# Mutations in a minibinder designed against 6643_t:CDS:1

The target is 6643_t:CDS:1, from Glomeromycetes.

Target sequence: MSFEWIESHARAPKIMKTSSNSGIVKLDAKGTRFSDNREVWHMEVAGPPWNSTSRHACGDSKKTIRTDIFNLVMLLRDHLDCKVELGTRLKVFTTQVIETRMTLYAMNMLEDGRFLATELATAVLPFTFSSRGKYNAILRMMSIFHAEMTNQEALLKEMDREVLRTEGKTVRDVLRLPADMELE

Starting binder: ETTERKFSVKGFNKNGKLVTLFNVRQTYDKDGRLTSAEIILFDPDDDTDDDDDRKPIVRISIKFYN

Modelled complex:
């Protein structure tokens, strides 16, 4: 099933500028789902190295986990008693921006507990060609994301219906979060 | 003073009805630089005619640092 997208105003959203203003654009971007208040999307932009001054006191050299893994695990922990087949359909999303390329990824868990990242769409922002072609790729990416979020809402309703009939393998049986997953 | 820009994106749902898919609000500083954006996604299968009564699905929040 597909949706036709009709822009009601002349201007597309500006998510990122090319480096026209003294260098790399720094941004903080996330998407939060209303039905469960979970962060289900974030953006990663190439930028200067992170410089933290307060972490040396603990001797930590590996103290962050990937945001998409964290978001997915938090979502999976809401559904530990659900059938694994439904749990593997839960997704979180990331848009990665490198120079002029934006790429939309989905992440889900497999039935054996491994995590899979899947490229859904990509858009290259040409600066020398027609603006219509530039907007078409971005519009397609937004349409794909919208369809994925709609499918996730339907999945959540399906999971709520199944909570009282838990037989067989569950998300709890396969979800593993060992300490060696804390950094990348 | 800051400036706002708002627009909507519409599409046809599975029943062929034209519905709002998402609303965008953008905020700019005095120099015309984009400082924030908010995007609200709606369920296309919610055919409620009044957008104020439609339930949103996702809030996307973007903050730009200069």
């Amino acid at each position: 099933m597909s949706f036709e997208w009709i822009e009601s105003h002349a201007r597309a959203p500006k998510i990122m500028k090319t480096s026209s203003n003294s260098g790399i654009v720094k941004l903080d971007a996330k998407g939060t789902r209303f039905s469960d208040n979970r962060e289900v999307w974030h953006m990663e932009v190439a930028g200067p190295p992170w410089n933290s001054t307060s972490r040396h006191a603990c001797g930590d050299s590996k103290k962050t986990i990937r945001t998409d893994i964290f978001n997915l695990v938090m979502l999976l922990r809401d559904h530990l008693d659900c059938k694994v087949e439904l749990g593997t359909r839960l997704k979180v999303f990331t848009t990665q921006v490198i120079e002029t390329r934006m790429t939309l990824y989905a992440m889900n868990m497999l039935e054996d507990g491994r995590f899979l990242a899947t490229e859904l769409a990509t858009a290259v922002l040409p600066f020398t060609f027609s603006s219509r072609g530039k907007y078409n790729a971005i519009l397609r990416m937004m349409s794909i994301f919208h369809a994925e979020m709609t499918n996730q809402e339907a999945l959540l309703k399906e999971m709520d219906r199944e909570v009282l009939r838990t037989e067989g393998k569950t998300v709890r049986d396969v979800l593993r979060l060992p300490a060696d997953m804390e950094l990348e | 003073e800051t400036t706002e820009r708002k627009f909507s994106v519409k599409g046809f749902n599975k029943n062929g009805k034209l519905v709002t898919l998402f609303n965008v609000r953008q905020t700019y500083d005095k120099d015309g630089r984009l400082t924030s954006a908010e995007i609200i996604l709606f369920d296309p299968d919610d055919d409620t005619d009044d957008d104020d009564d439609r339930k949103p699905i996702v809030r996307i929040s973007i903050k730009f640092y200069n």

All structures and changes in binding described here are computed predictions, not measurements.

## Strands and loops near the target helix

The first mutant combines F12R, F22W and I57L and is predicted to bind better than the starting design. On binder strand 1, Phe12 only grazes the target, whereas Arg12 forms a backbone hydrogen bond with target Glu4. On strand 2, Trp22 keeps the phenylalanine's contact with target Met142, reaches Trp5 and hydrogen-bonds to His146, plausibly helped by its larger ring and indole NH. On strand 4, Leu57, like the isoleucine, pairs with the backbone of target Phe34 and rests against Glu153. The pose also shifts, and no single mutation can be credited. All three carry forward as the current lead.

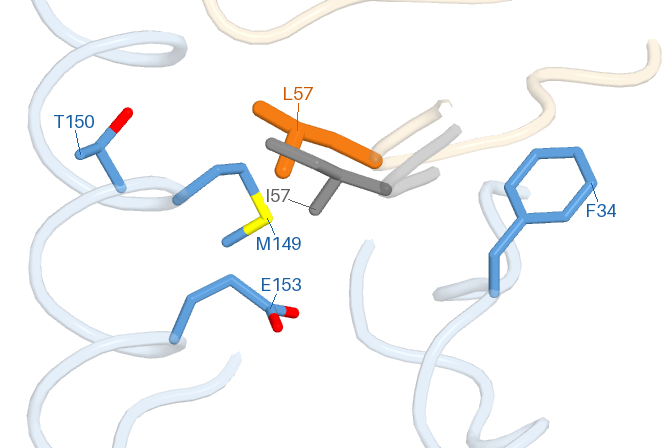
I57L beside target Phe34, Met149, Thr150 and Glu153, with the old side chain in gray, the new one in orange and target residues in blue. Only one of the repeated predictions is pictured each time, with dashes for its possible hydrogen bonds; only those that persist from model to model count as bonds in the text.

D45N leaves predicted binding essentially unchanged and is not retained. Binder Asp45, in a loop, only brushes target Met1, and Asn45 has no lasting contact, so the charge here appears to matter little.

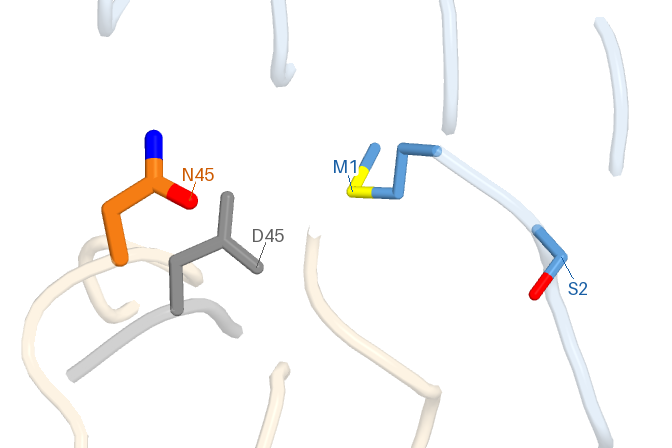
D45N with target Met1 and Ser2.

With P56K, the binder is predicted to bind better. Both proline and lysine lie against target Phe34 from the loop before strand 4. The new contacts arise elsewhere: binder Lys55 forms a salt bridge with target Glu153, and Trp22 reaches target Leu139. Removing the proline ring may let the loop settle differently while lysine's methylene groups still cover the phenyl ring. This mutant becomes the current lead.

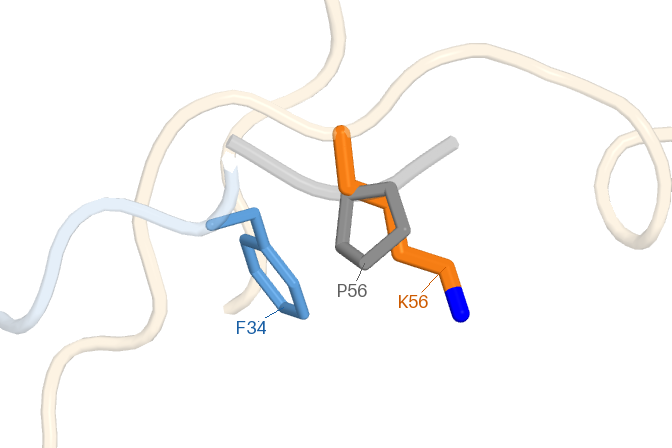
P56K with target Phe34.

## Strand 4 and the target's N-terminal region

Together, F7L, K10R and Y65F are predicted to bind about as well as the current lead. On strand 1, Leu7 largely gives up the phenylalanine's packing on target Trp5, and Arg10 loses the lysine's backbone bond to Glu4 and contact with Ile6. On strand 4, Phe65 keeps the backbone bond to target Lys26 and the packing along Lys26, Leu27 and Asp28, but has no hydroxyl to bond with Asp28. The salt bridge from binder Lys55 also disappears. The contacts do not explain why these losses are tolerated, and the mutations are set aside.

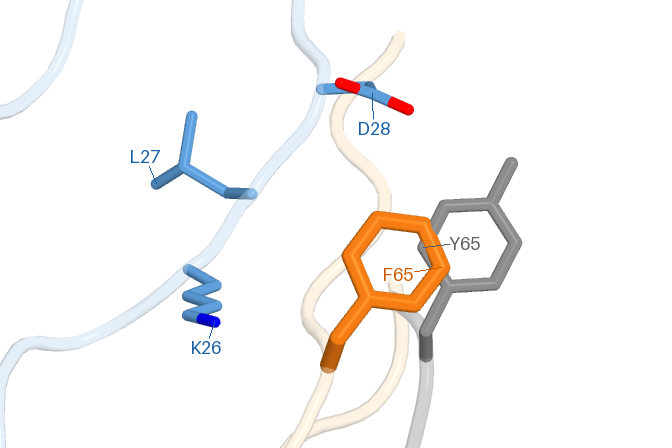
Y65F with target Lys26, Leu27 and Asp28.

S61N makes no clear difference to predicted binding and is not kept. Serine and asparagine at this strand 4 position both hydrogen-bond to target Lys30 through the backbone, which either side chain permits.

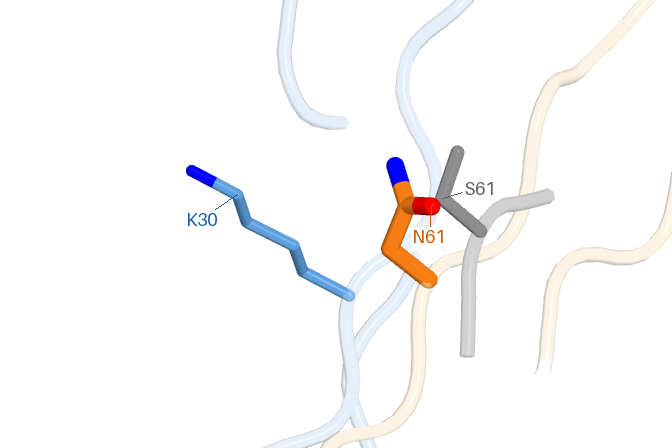
S61N with target Lys30.

Y28F is also predicted to be neutral. Binder Tyr28, on strand 2, makes only glancing contact with target Pro13, and Phe28 makes none consistently. The hydroxyl seems to contribute little to the interface, and the current lead stands.

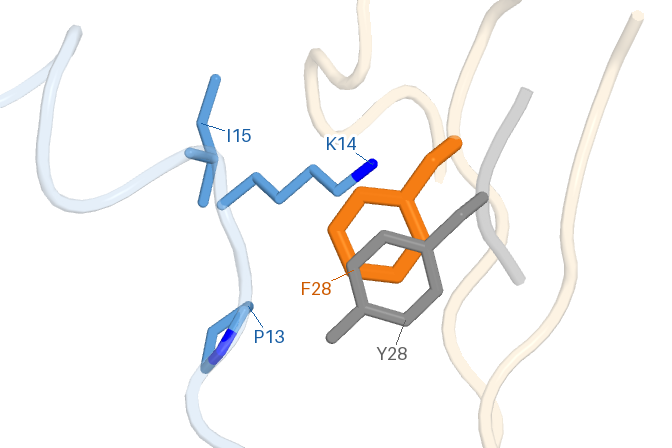
Y28F with target Pro13, Lys14 and Ile15.

The V58S mutant is predicted to bind worse. Val58, on binder strand 4, fits against Gly31 in a target strand and Met149 in the target helix. Ser58 only skims Met149 and nearby residues, including Phe145. A small polar side chain probably leaves this largely nonpolar space underfilled, and added packing by binder Ile60 on target Phe145 and Ile62 on Trp41 does not compensate. Valine stays.

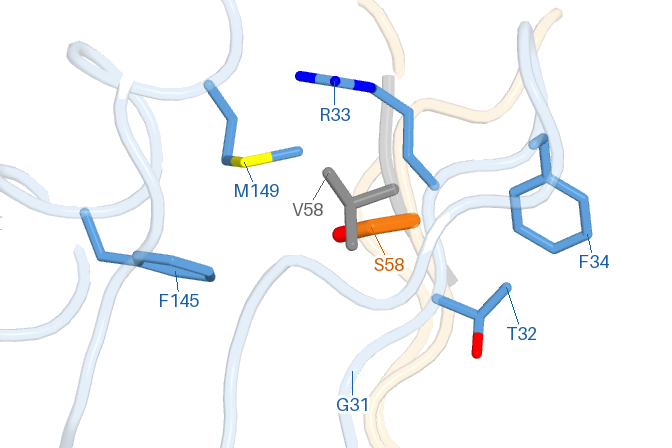
V58S with target Gly31, Thr32, Arg33, Phe34, Phe145 and Met149.

For L18I, predicted binding stays about level. Leu18, on binder strand 2, is barely within reach of target Glu4, and its isomer has no stable contact, leaving little to gain or lose. The mutation is not adopted.

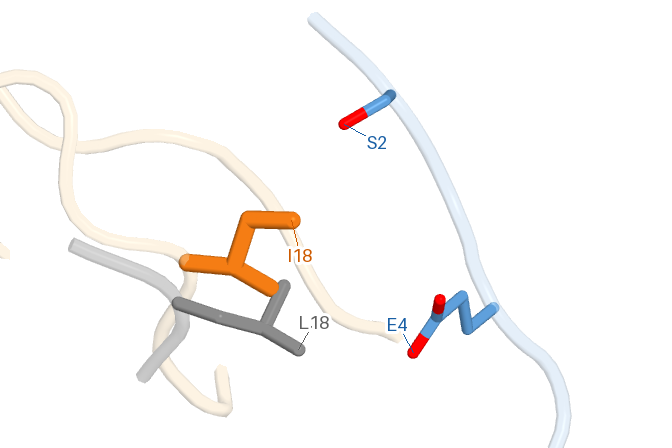
L18I with target Ser2 and Glu4.

A mutant carrying L18K, L21Y and I62N is predicted to bind worse, and is dropped. On strand 2, Lys18 gains a salt bridge to target Glu4, and Tyr21 adds Met1 and Phe3 to the leucine's contact with His146. Other contacts appear too, including a backbone bond between binder Lys6 and target Ser8. On strand 4, however, Asn62 keeps only target Ala29, losing the isoleucine's contact with Leu27, and binder Tyr65 also leaves Leu27. A polar amide among nonpolar neighbors is a plausible cause, although this mutant does not isolate it.

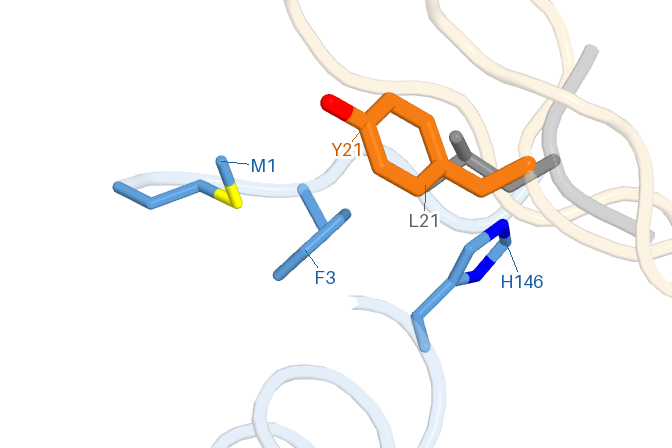
L21Y with target Met1, Phe3 and His146.

The combination of F42M, I62L and N66F is predicted to bind much like the current lead, which is retained. On strand 3, Met42 preserves the backbone hydrogen bond to target His146. Leu62 trades target Leu27 for Trp41 while keeping Ala29, and the terminal Phe66 lies against Gly23 and Ile24, where the asparagine hardly reached. Binder Tyr65 gains a backbone bond to target Val25 and again loses Leu27. Since that loss also occurs in this neutral mutant, it seems insufficient to explain the previous result.

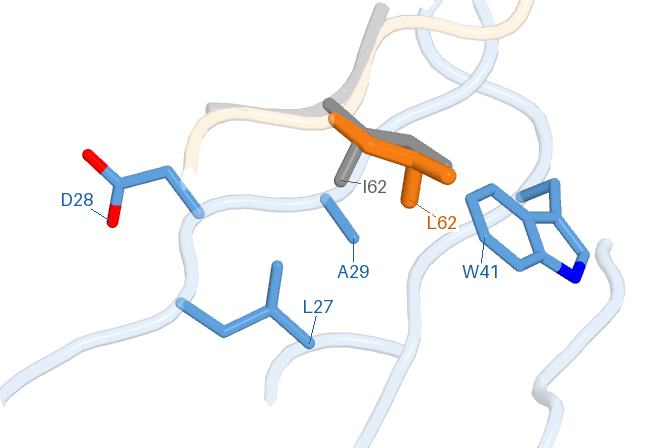
I62L with target Leu27, Asp28, Ala29 and Trp41.

## Strands 3 and 4 and their connecting loop

K56V is predicted to bind worse, so lysine remains. Valine still touches target Phe34, but binder Ile40 loses its own contact with that ring, while Pro44 gains one with target His146. A short, β-branched residue may constrain the loop in a way that disturbs the packing around Phe34.

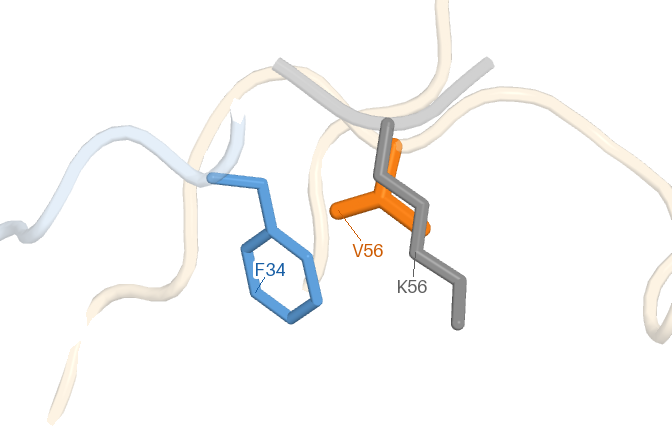
K56V with target Phe34.

The L41F mutant is predicted to bind better. From binder strand 3, Leu41 meets Phe145 and His146 on the target helix, and Phe41 keeps both while extending to Met142. The pose shifts, bringing binder Leu57 against target Thr150 and Val58 against Thr32 and Arg33. The broader aromatic side chain likely fills this patch of the helix more completely, and the mutant becomes the current lead.

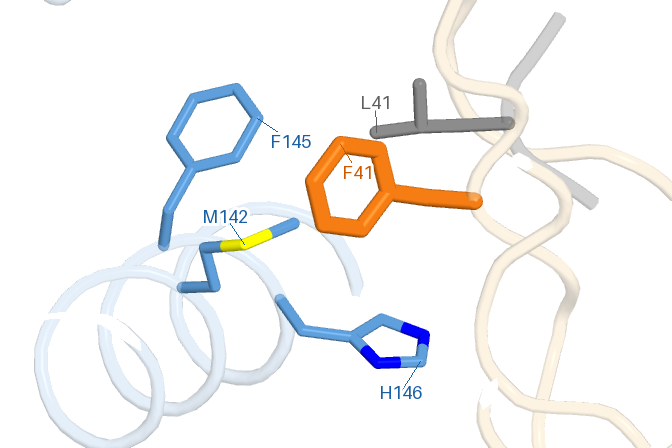
L41F with target Met142, Phe145 and His146.

Introduced into this background, S61N again has no appreciable effect on predicted binding. The backbone bond to target Lys30 persists with either residue, and serine is kept.

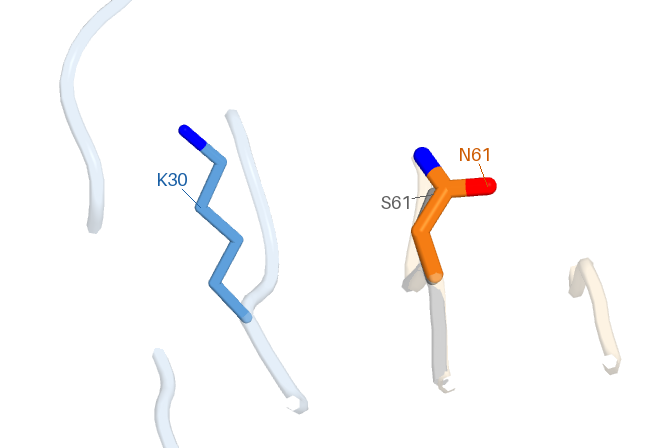
S61N with target Lys30.

The reversion K56P is predicted to bind worse and is discarded. Proline still lies against target Phe34, but the pose shifts and binder Phe7 picks up target Glu7. These contacts alone do not account for the decline. Lysine is now favored over proline in two backgrounds, and over valine in one, consistent with a preference for a long, flexible side chain and a less restricted backbone.

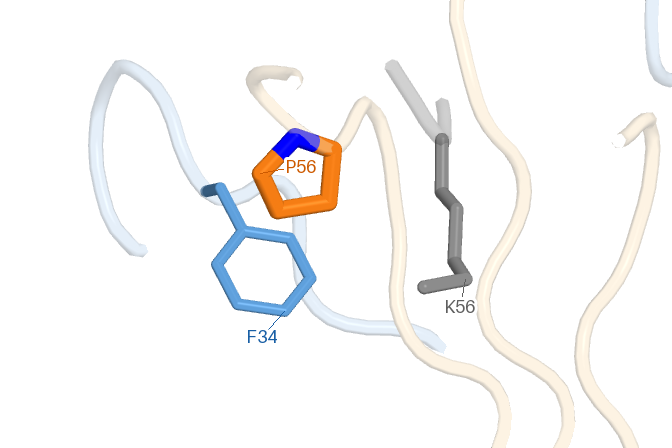
K56P with target Phe34.

D53I is predicted to bind about the same, and the current lead is unchanged. Although the pose moves, neither aspartate nor isoleucine at this binder loop position stays in contact with the target, which probably explains why so different a side chain is tolerated.

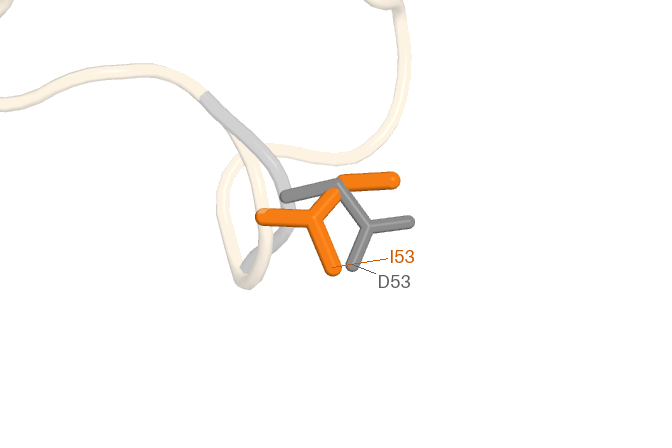
D53I, with the old binder superimposed on the new pose and no target residue near enough to be drawn.

## The complete interface

The best design carries F12R, F22W, L41F, P56K and I57L. It is predicted to bind far better than the starting design, and its interface is modelled with confidence.

Final binder: ETTERKFSVKGRNKNGKLVTLWNVRQTYDKDGRLTSAEIIFFDPDDDTDDDDDRKKLVRISIKFYN

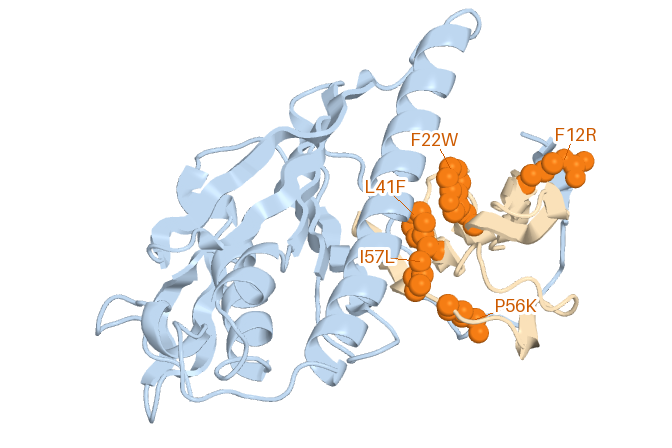
The final complex, with the target in pale blue, the binder in pale orange and side chains that differ from the start as orange spheres.

The predictions favor a binder that pairs a strand with the target and covers the adjacent helix with nonpolar side chains. Binder residues 57, 59, 61, 63 and 65 make backbone hydrogen bonds to target Phe34, Thr32, Lys30, Asp28 and Lys26, respectively. Position 61 accepts either serine or asparagine. Between these residues, binder Val58, Ile60, Ile62 and Phe64 pack against a surface that includes target Met149, Phe145, Trp41, Ala29 and Leu27. Hydrophobic side chains appear to suit this row: serine at 58 is disfavored, and asparagine at 62 is suspect, though seen only alongside other mutations.

Against target Met142, Phe145 and His146, the predictions favor phenylalanine over leucine at binder position 41. Binder Trp22 covers target Leu139, Met142 and His146 and hydrogen-bonds to the histidine, although its own contribution is not isolated. Beside target Phe34, they favor lysine at binder position 56, where proline and valine are best avoided. Single substitutions at the peripheral binder positions 18, 28, 45 and 53 bring no predicted gain.